User: The target is the mitochondrial J-type co-chaperone jac1 from Schizosaccharomyces pombe.

Target sequence: FHSSSCQSEAKNFYKQFEGDISDPPPKGPFDIDLGALKSSYLRKMKTLHPDVAQGKDAALAQRDSAELSKAYNTLKAPLTRAEYILQLQGINPVSEDISNSDPEFLMEIMDVHENISASRDSPEKLLQLSQENQGRKVQEINEIRKAMESSNWDSALLYVNRLRYWNTIDKILHDL

Starting nanobody: EVQLVESGGGLVQPGGSLTLSCAASGFTFSSNALAWYRQAPGKKRELVAGITSGGSTIYMDSVKGRFTISRDNAKNSVYLQMNSLRAEDTAVYYCATRTFGSYTYMDVWGQGTLVTVSS

Model: All structures and outcomes here are computed predictions, with no experiment to confirm them.

User: With each chain numbered sequentially, the first trial puts valine in place of the binder's Ile58, which rests on target Pro103, Leu106, Met107 and Met110. What happens?

Model: It ranks higher and becomes the working design. From CDR2, Val58 still packs against target Pro103 and Met107. A smaller branched side chain may fit this hydrophobic patch more easily.

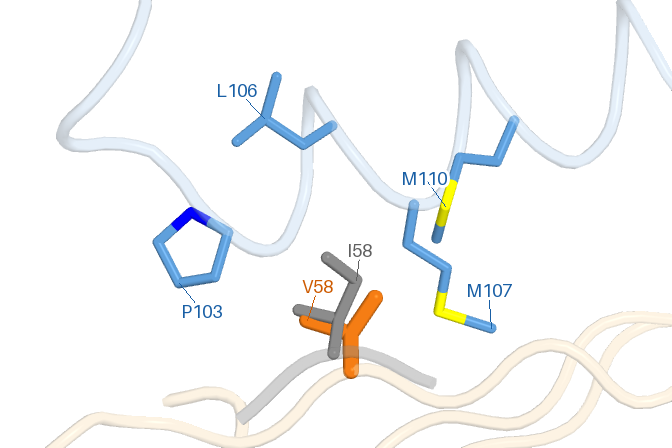
Valine (orange) in place of Ile58 (gray), with target Pro103, Leu106, Met107 and Met110 (blue). Dashes in these pictures mark polar contacts in a single prediction; the description keeps to bonds found in a majority of the models.

User: What about tyrosine in place of Ala33, lysine in place of Arg98 and tyrosine in place of Met106? In CDR1, Ala33 grazes target Met107 and Asp111. In CDR3, Arg98 pairs with target Glu132 near Arg136, and Met106 touches target Met107.

Model: The ranking holds about level, so the working design stays. The pose shifts: Tyr33 covers target Met107, Glu108 and Asp111, Lys98 pairs with target Glu108, and Tyr106 grazes target Gln139. Val58 loses its packing, perhaps offsetting the gains.

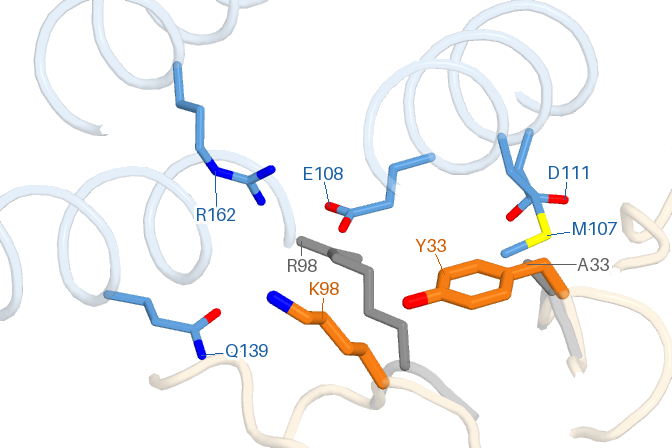
Lysine in place of Arg98 and tyrosine in place of Ala33, old binder overlaid on the new pose, with target Met107, Glu108 and Asp111.

User: And valine in place of Ala33, with tryptophan in place of CDR3's Phe100, which brushes target Glu132?

Model: This ranks slightly lower and is dropped. Val33 meets target Met107 and Asp111, and Trp100 meets target Gln128, Leu129 and Glu132. Binder Met106 leaves target Met107, which may outweigh those additions.

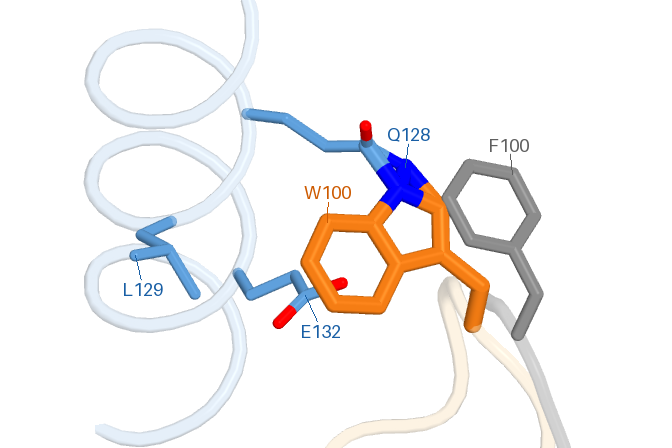
Tryptophan in place of Phe100, with target Gln128, Leu129 and Glu132.

User: Suppose that tryptophan comes with threonine in place of Ala33?

Model: The pair ranks lower than the working design. Thr33 touches target Met107 and hydrogen-bonds to Asp111, while Trp100 packs much as before. A polar group may be less welcome beside the methionine than valine's methyl.

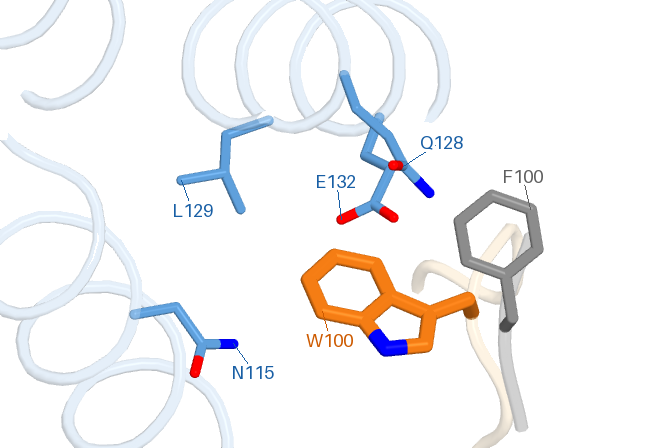
Tryptophan in place of Phe100, with target Asn115, Gln128, Leu129 and Glu132.

User: What of leucine, tryptophan, glycine and histidine in place of Thr99, Phe100, Ser102 and Thr104, respectively? Only Phe100 and Thr104 reach the target, grazing its Glu132 and Gln139.

Model: Together they rank higher, and all four carry forward. None touches the target steadily, though binder Ala35 gains target Met107 and Val58 gains target Leu106. The contacts don't single out a cause.

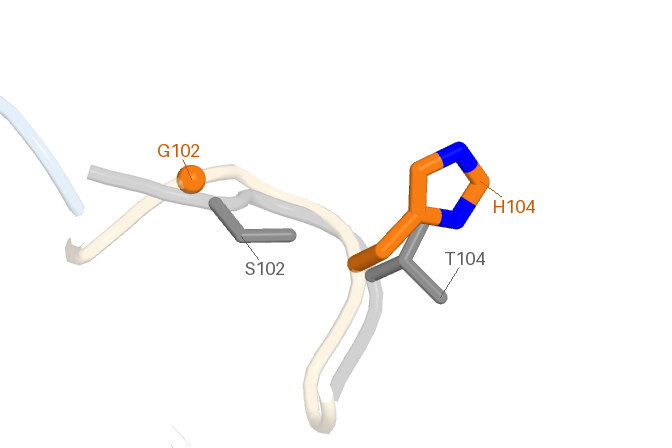
Histidine in place of Thr104 and glycine in place of Ser102.

User: Next come asparagine, arginine, tyrosine, arginine and lysine in place of Ala33, Thr52, Ser56, Val58 and Arg98. Thr52 and Ser56 hydrogen-bond to target Glu114, Val58 covers the hydrophobic patch, and the others sit as before.

Model: That ranks far lower, and no reliable pose emerges. Bulky replacements could disrupt the bonds to target Glu114 and push charge into the patch, but no one swap can be blamed.

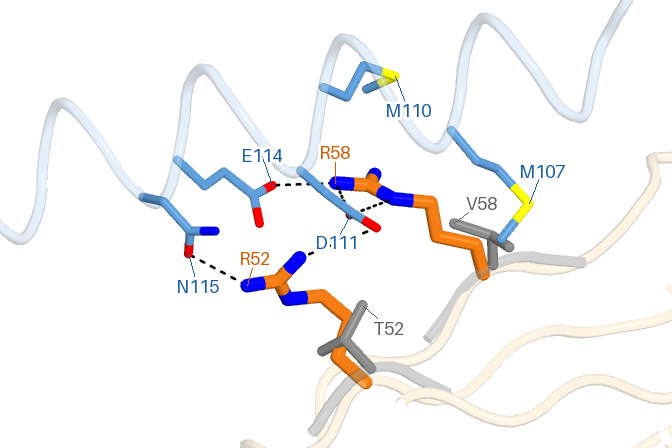
Arginines in place of Val58 and Thr52, old binder overlaid on the new pose, with target Met107, Met110 and Glu114.

User: How about threonine in place of Leu99 and phenylalanine in place of Trp100, where neither old residue has a steady contact?

Model: It probably ranks lower, so neither is kept. Phe100 reaches target Gln128, but binder Tyr105 loses its packing and hydrogen bond with target Asp111, a possible cost.

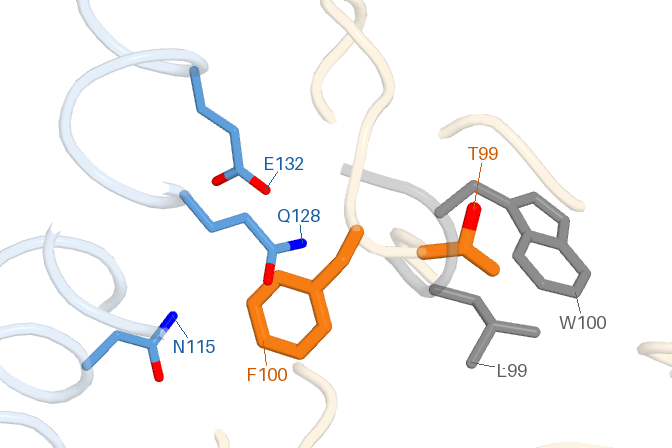
Phenylalanine in place of Trp100 and threonine in place of Leu99, with target Asn115, Gln128 and Glu132.

User: Take tyrosine, valine, serine, lysine and threonine in place of Ala33, Leu99, Gly101, Gly102 and His104. Ala33 skims target Met107 and Asp111, Gly101 skims target Glu132, and the rest lack steady contacts.

Model: Ranking slightly higher, this becomes the working design. In a shifted pose, Tyr33 lies against target Met107 and Asp111, while Lys102 touches target Gln131 and bonds backbone to backbone with Glu132. Arg98 trades target Glu132 for Glu108. Fuller packing may help, though the credit belongs to the set.

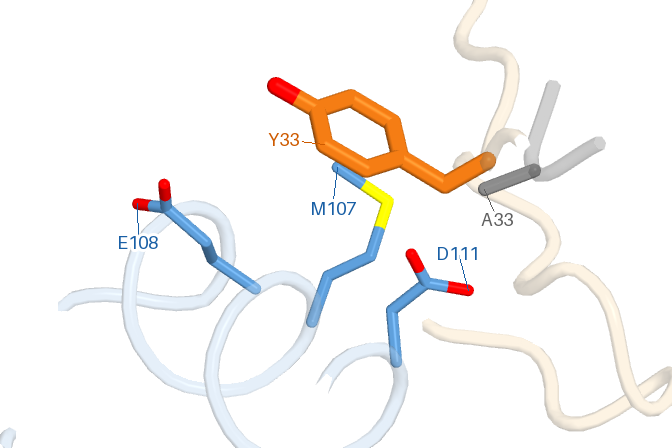
Tyrosine in place of Ala33, with target Met107, Glu108 and Asp111.

User: And serine in place of Tyr105, which now packs and hydrogen-bonds with target Gln139?

Model: The rank barely moves, and tyrosine stays. Ser105 makes a hydrogen bond to the same partner, suggesting the ring adds little.

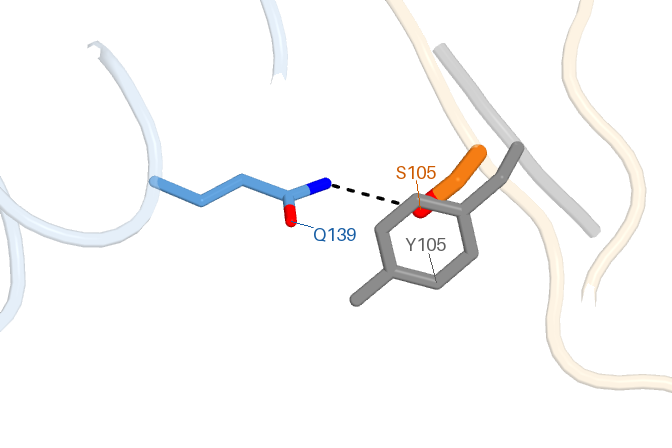
Serine in place of Tyr105, with target Gln139.

User: What about glutamate in place of CDR1's Ser31, whose backbone bonds to target Asn115?

Model: It ranks about the same and isn't kept. Glu31 exchanges that bond for a salt bridge to target Lys125, which may gain little over contact with water.

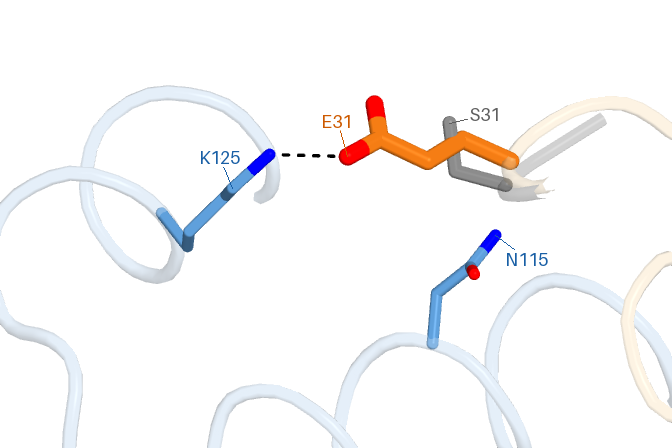
Glutamate in place of Ser31, with target Asn115 and Lys125.

User: And that glutamate plus tryptophan in place of Tyr33, which lies on target Met107 and Asp111?

Model: Again there is no real change, and neither is adopted. Trp33 covers the same residues, and Glu31 engages both target Asn115 and Lys125. The contacts don't explain the tie.

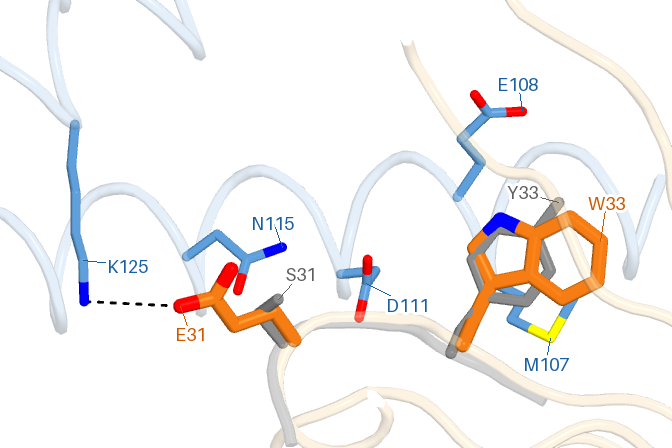
Tryptophan in place of Tyr33 and glutamate in place of Ser31, with target Met107, Asp111 and Lys125.

User: How about tyrosine in place of Ser31, with histidine in place of Tyr103, which touches target Gln131 and Gln134?

Model: The working design stays, as this ranks about level. Tyr31 keeps the backbone bond and reaches target Lys125, and His103 bonds to target Gln131's backbone. Framework Tyr37 loses packing against target Glu104, possibly balancing the gains.

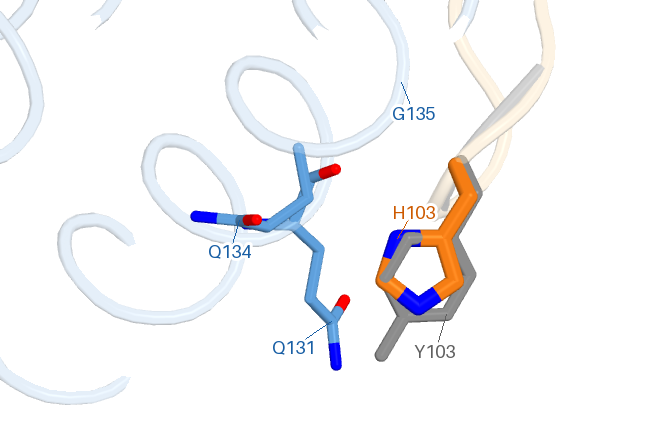
Histidine in place of Tyr103, with target Gln131, Gln134 and Gly135.

User: What if glutamate in place of Ser31 and tryptophan in place of Tyr33 come with threonine in place of Ser101, which has no steady contact?

Model: Another near tie, so nothing carries forward. Glu31 and Trp33 repeat their earlier contacts, and Thr101 stays off the target, so it probably adds little.

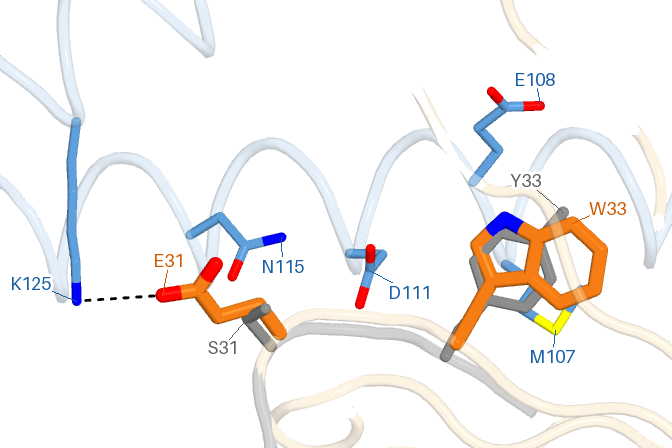
Tryptophan in place of Tyr33 and glutamate in place of Ser31, with target Met107, Asp111, Asn115 and Lys125.

User: And tryptophan in place of Tyr33 alone, over target Met107 and Asp111?

Model: This ranks slightly higher and is the new working design. Trp33 keeps that packing and hydrogen-bonds to target Glu108, presumably through its ring NH. Both versions with Glu31 lack this bond, which may explain the small edge.

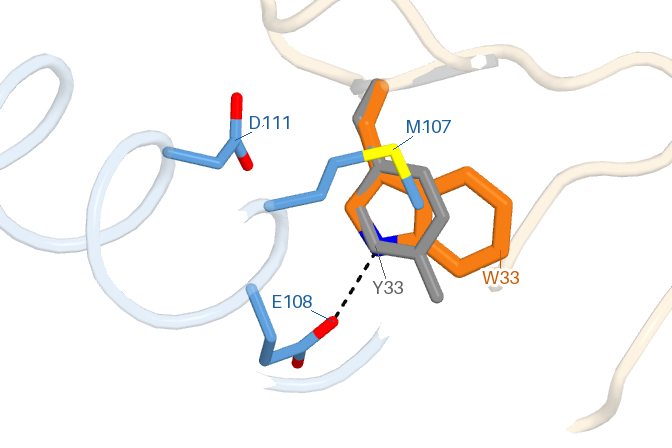
Tryptophan in place of Tyr33, with target Met107, Glu108 and Asp111.

User: What about arginine in place of Trp100, now resting against target Glu132 and Arg136?

Model: The design ranks far lower, so tryptophan stays. Arg100 forms salt bridges with target Asp111 and Glu132 but sits near target Arg136. Trp33 and Lys102 lose their bonds to target Glu108 and Glu132. Charge repulsion and disturbed neighbours likely outweigh the new bridges.

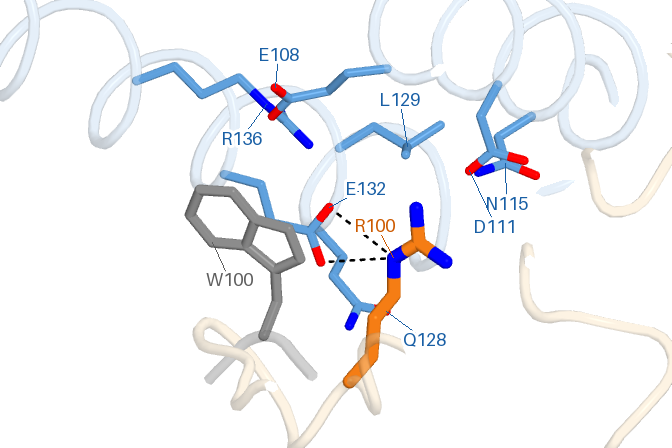
Arginine in place of Trp100, with target Asp111, Glu132 and Arg136.

User: Consider tyrosine, glycine and histidine in place of the binder's Trp33, Ser101 and Asp107. Only Trp33 holds the target, at its Met107, Glu108 and Asp111.

Model: They rank lower and are dropped. Tyr33 touches all three without the hydrogen bond, and His107 grazes target Glu104. Lys102 loses its backbone bond and CDR2 loses some packing, which may contribute.

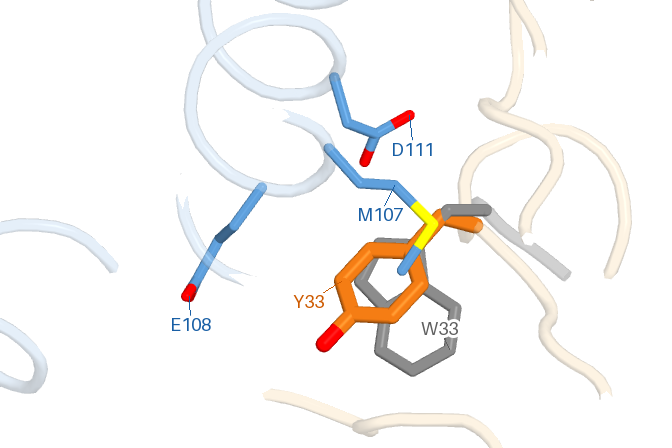
Tyrosine in place of Trp33, with target Met107, Glu108 and Asp111.

User: And tyrosine in place of Trp33 with arginine in place of Asn32, which brushes target Asp111?

Model: The rank is about unchanged, so the working design stands. Tyr33 packs as before, and Arg32 pairs with target Glu132, perhaps compensating for the lost hydrogen bond and thinner packing at Val58.

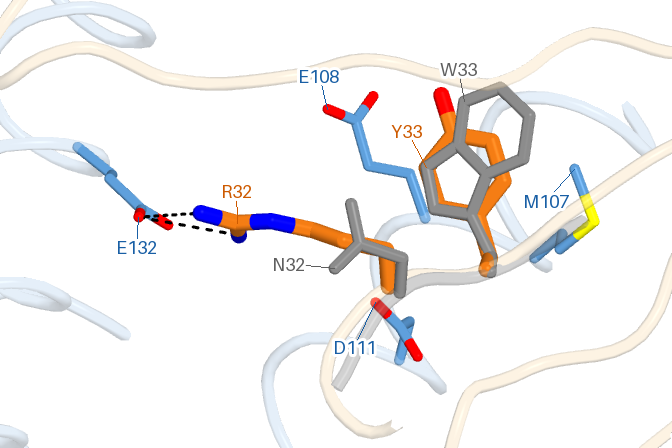
Tyrosine in place of Trp33 and arginine in place of Asn32, with target Met107, Glu108, Asp111 and Glu132.

User: What of arginine, tyrosine and lysine in place of Ser31, Asn32 and Arg98, which meet target Asn115, Asp111 and Glu108, respectively?

Model: This set ranks lower. Arg31 pairs with target Glu132, but Tyr32 and Lys98 find no steady partner. Target Glu108 loses both its salt bridge and its bond to Trp33, a plausible cause.

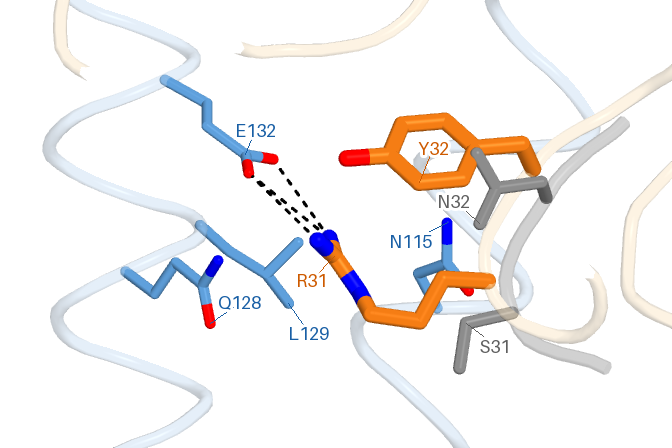
Arginine in place of Ser31 and tyrosine in place of Asn32, with target Asn115, Gln128, Leu129 and Glu132.

User: Which design is best overall, and what does this target want?

Model: The working design that gains Trp33 alone is best, ranking far higher than the start. It also carries Val58, Val99, Trp100, Ser101 and Lys102.

Final sequence: EVQLVESGGGLVQPGGSLTLSCAASGFTFSSNWLAWYRQAPGKKRELVAGITSGGSTVYMDSVKGRFTISRDNAKNSVYLQMNSLRAEDTAVYYCATRVWSKYTYMDVWGQGTLVTVSS

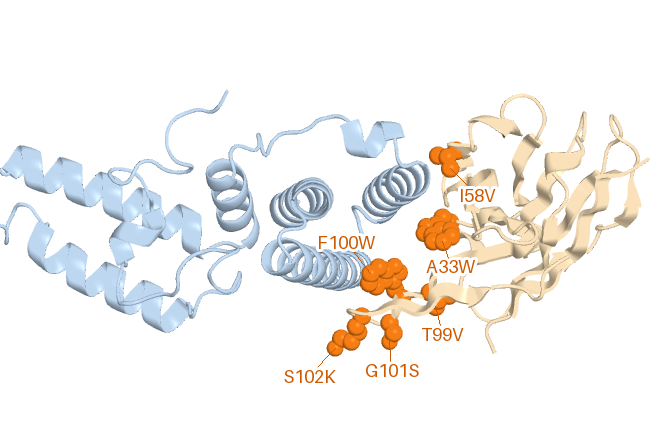
The final complex, target pale blue and binder pale orange, with side chains that differ from the start as orange spheres.

The predictions favor covering the target's helical surface around Met107, with compact, hydrophobic valine at binder position 58 and, by a slight margin, tryptophan at 33, which also bonds to target Glu108. Framework Tyr37 and Leu47 meet target Glu104, and small polar Thr52, Ser53 and Ser56 bond to target Asp111 or Glu114, though none is tested alone.

In CDR3, the favored design has Arg98 paired with target Glu108, aromatic Trp100 against target Glu132 and Arg136, and Lys102 and Tyr103 on target Gln131. Binder positions 31 and 105 appear tolerant.

The predictions disfavor arginine at 100, and combinations that crowd CDR2 with bulky or positive side chains or leave target Glu108 unpartnered. An extra salt bridge is no guarantee of better predicted binding.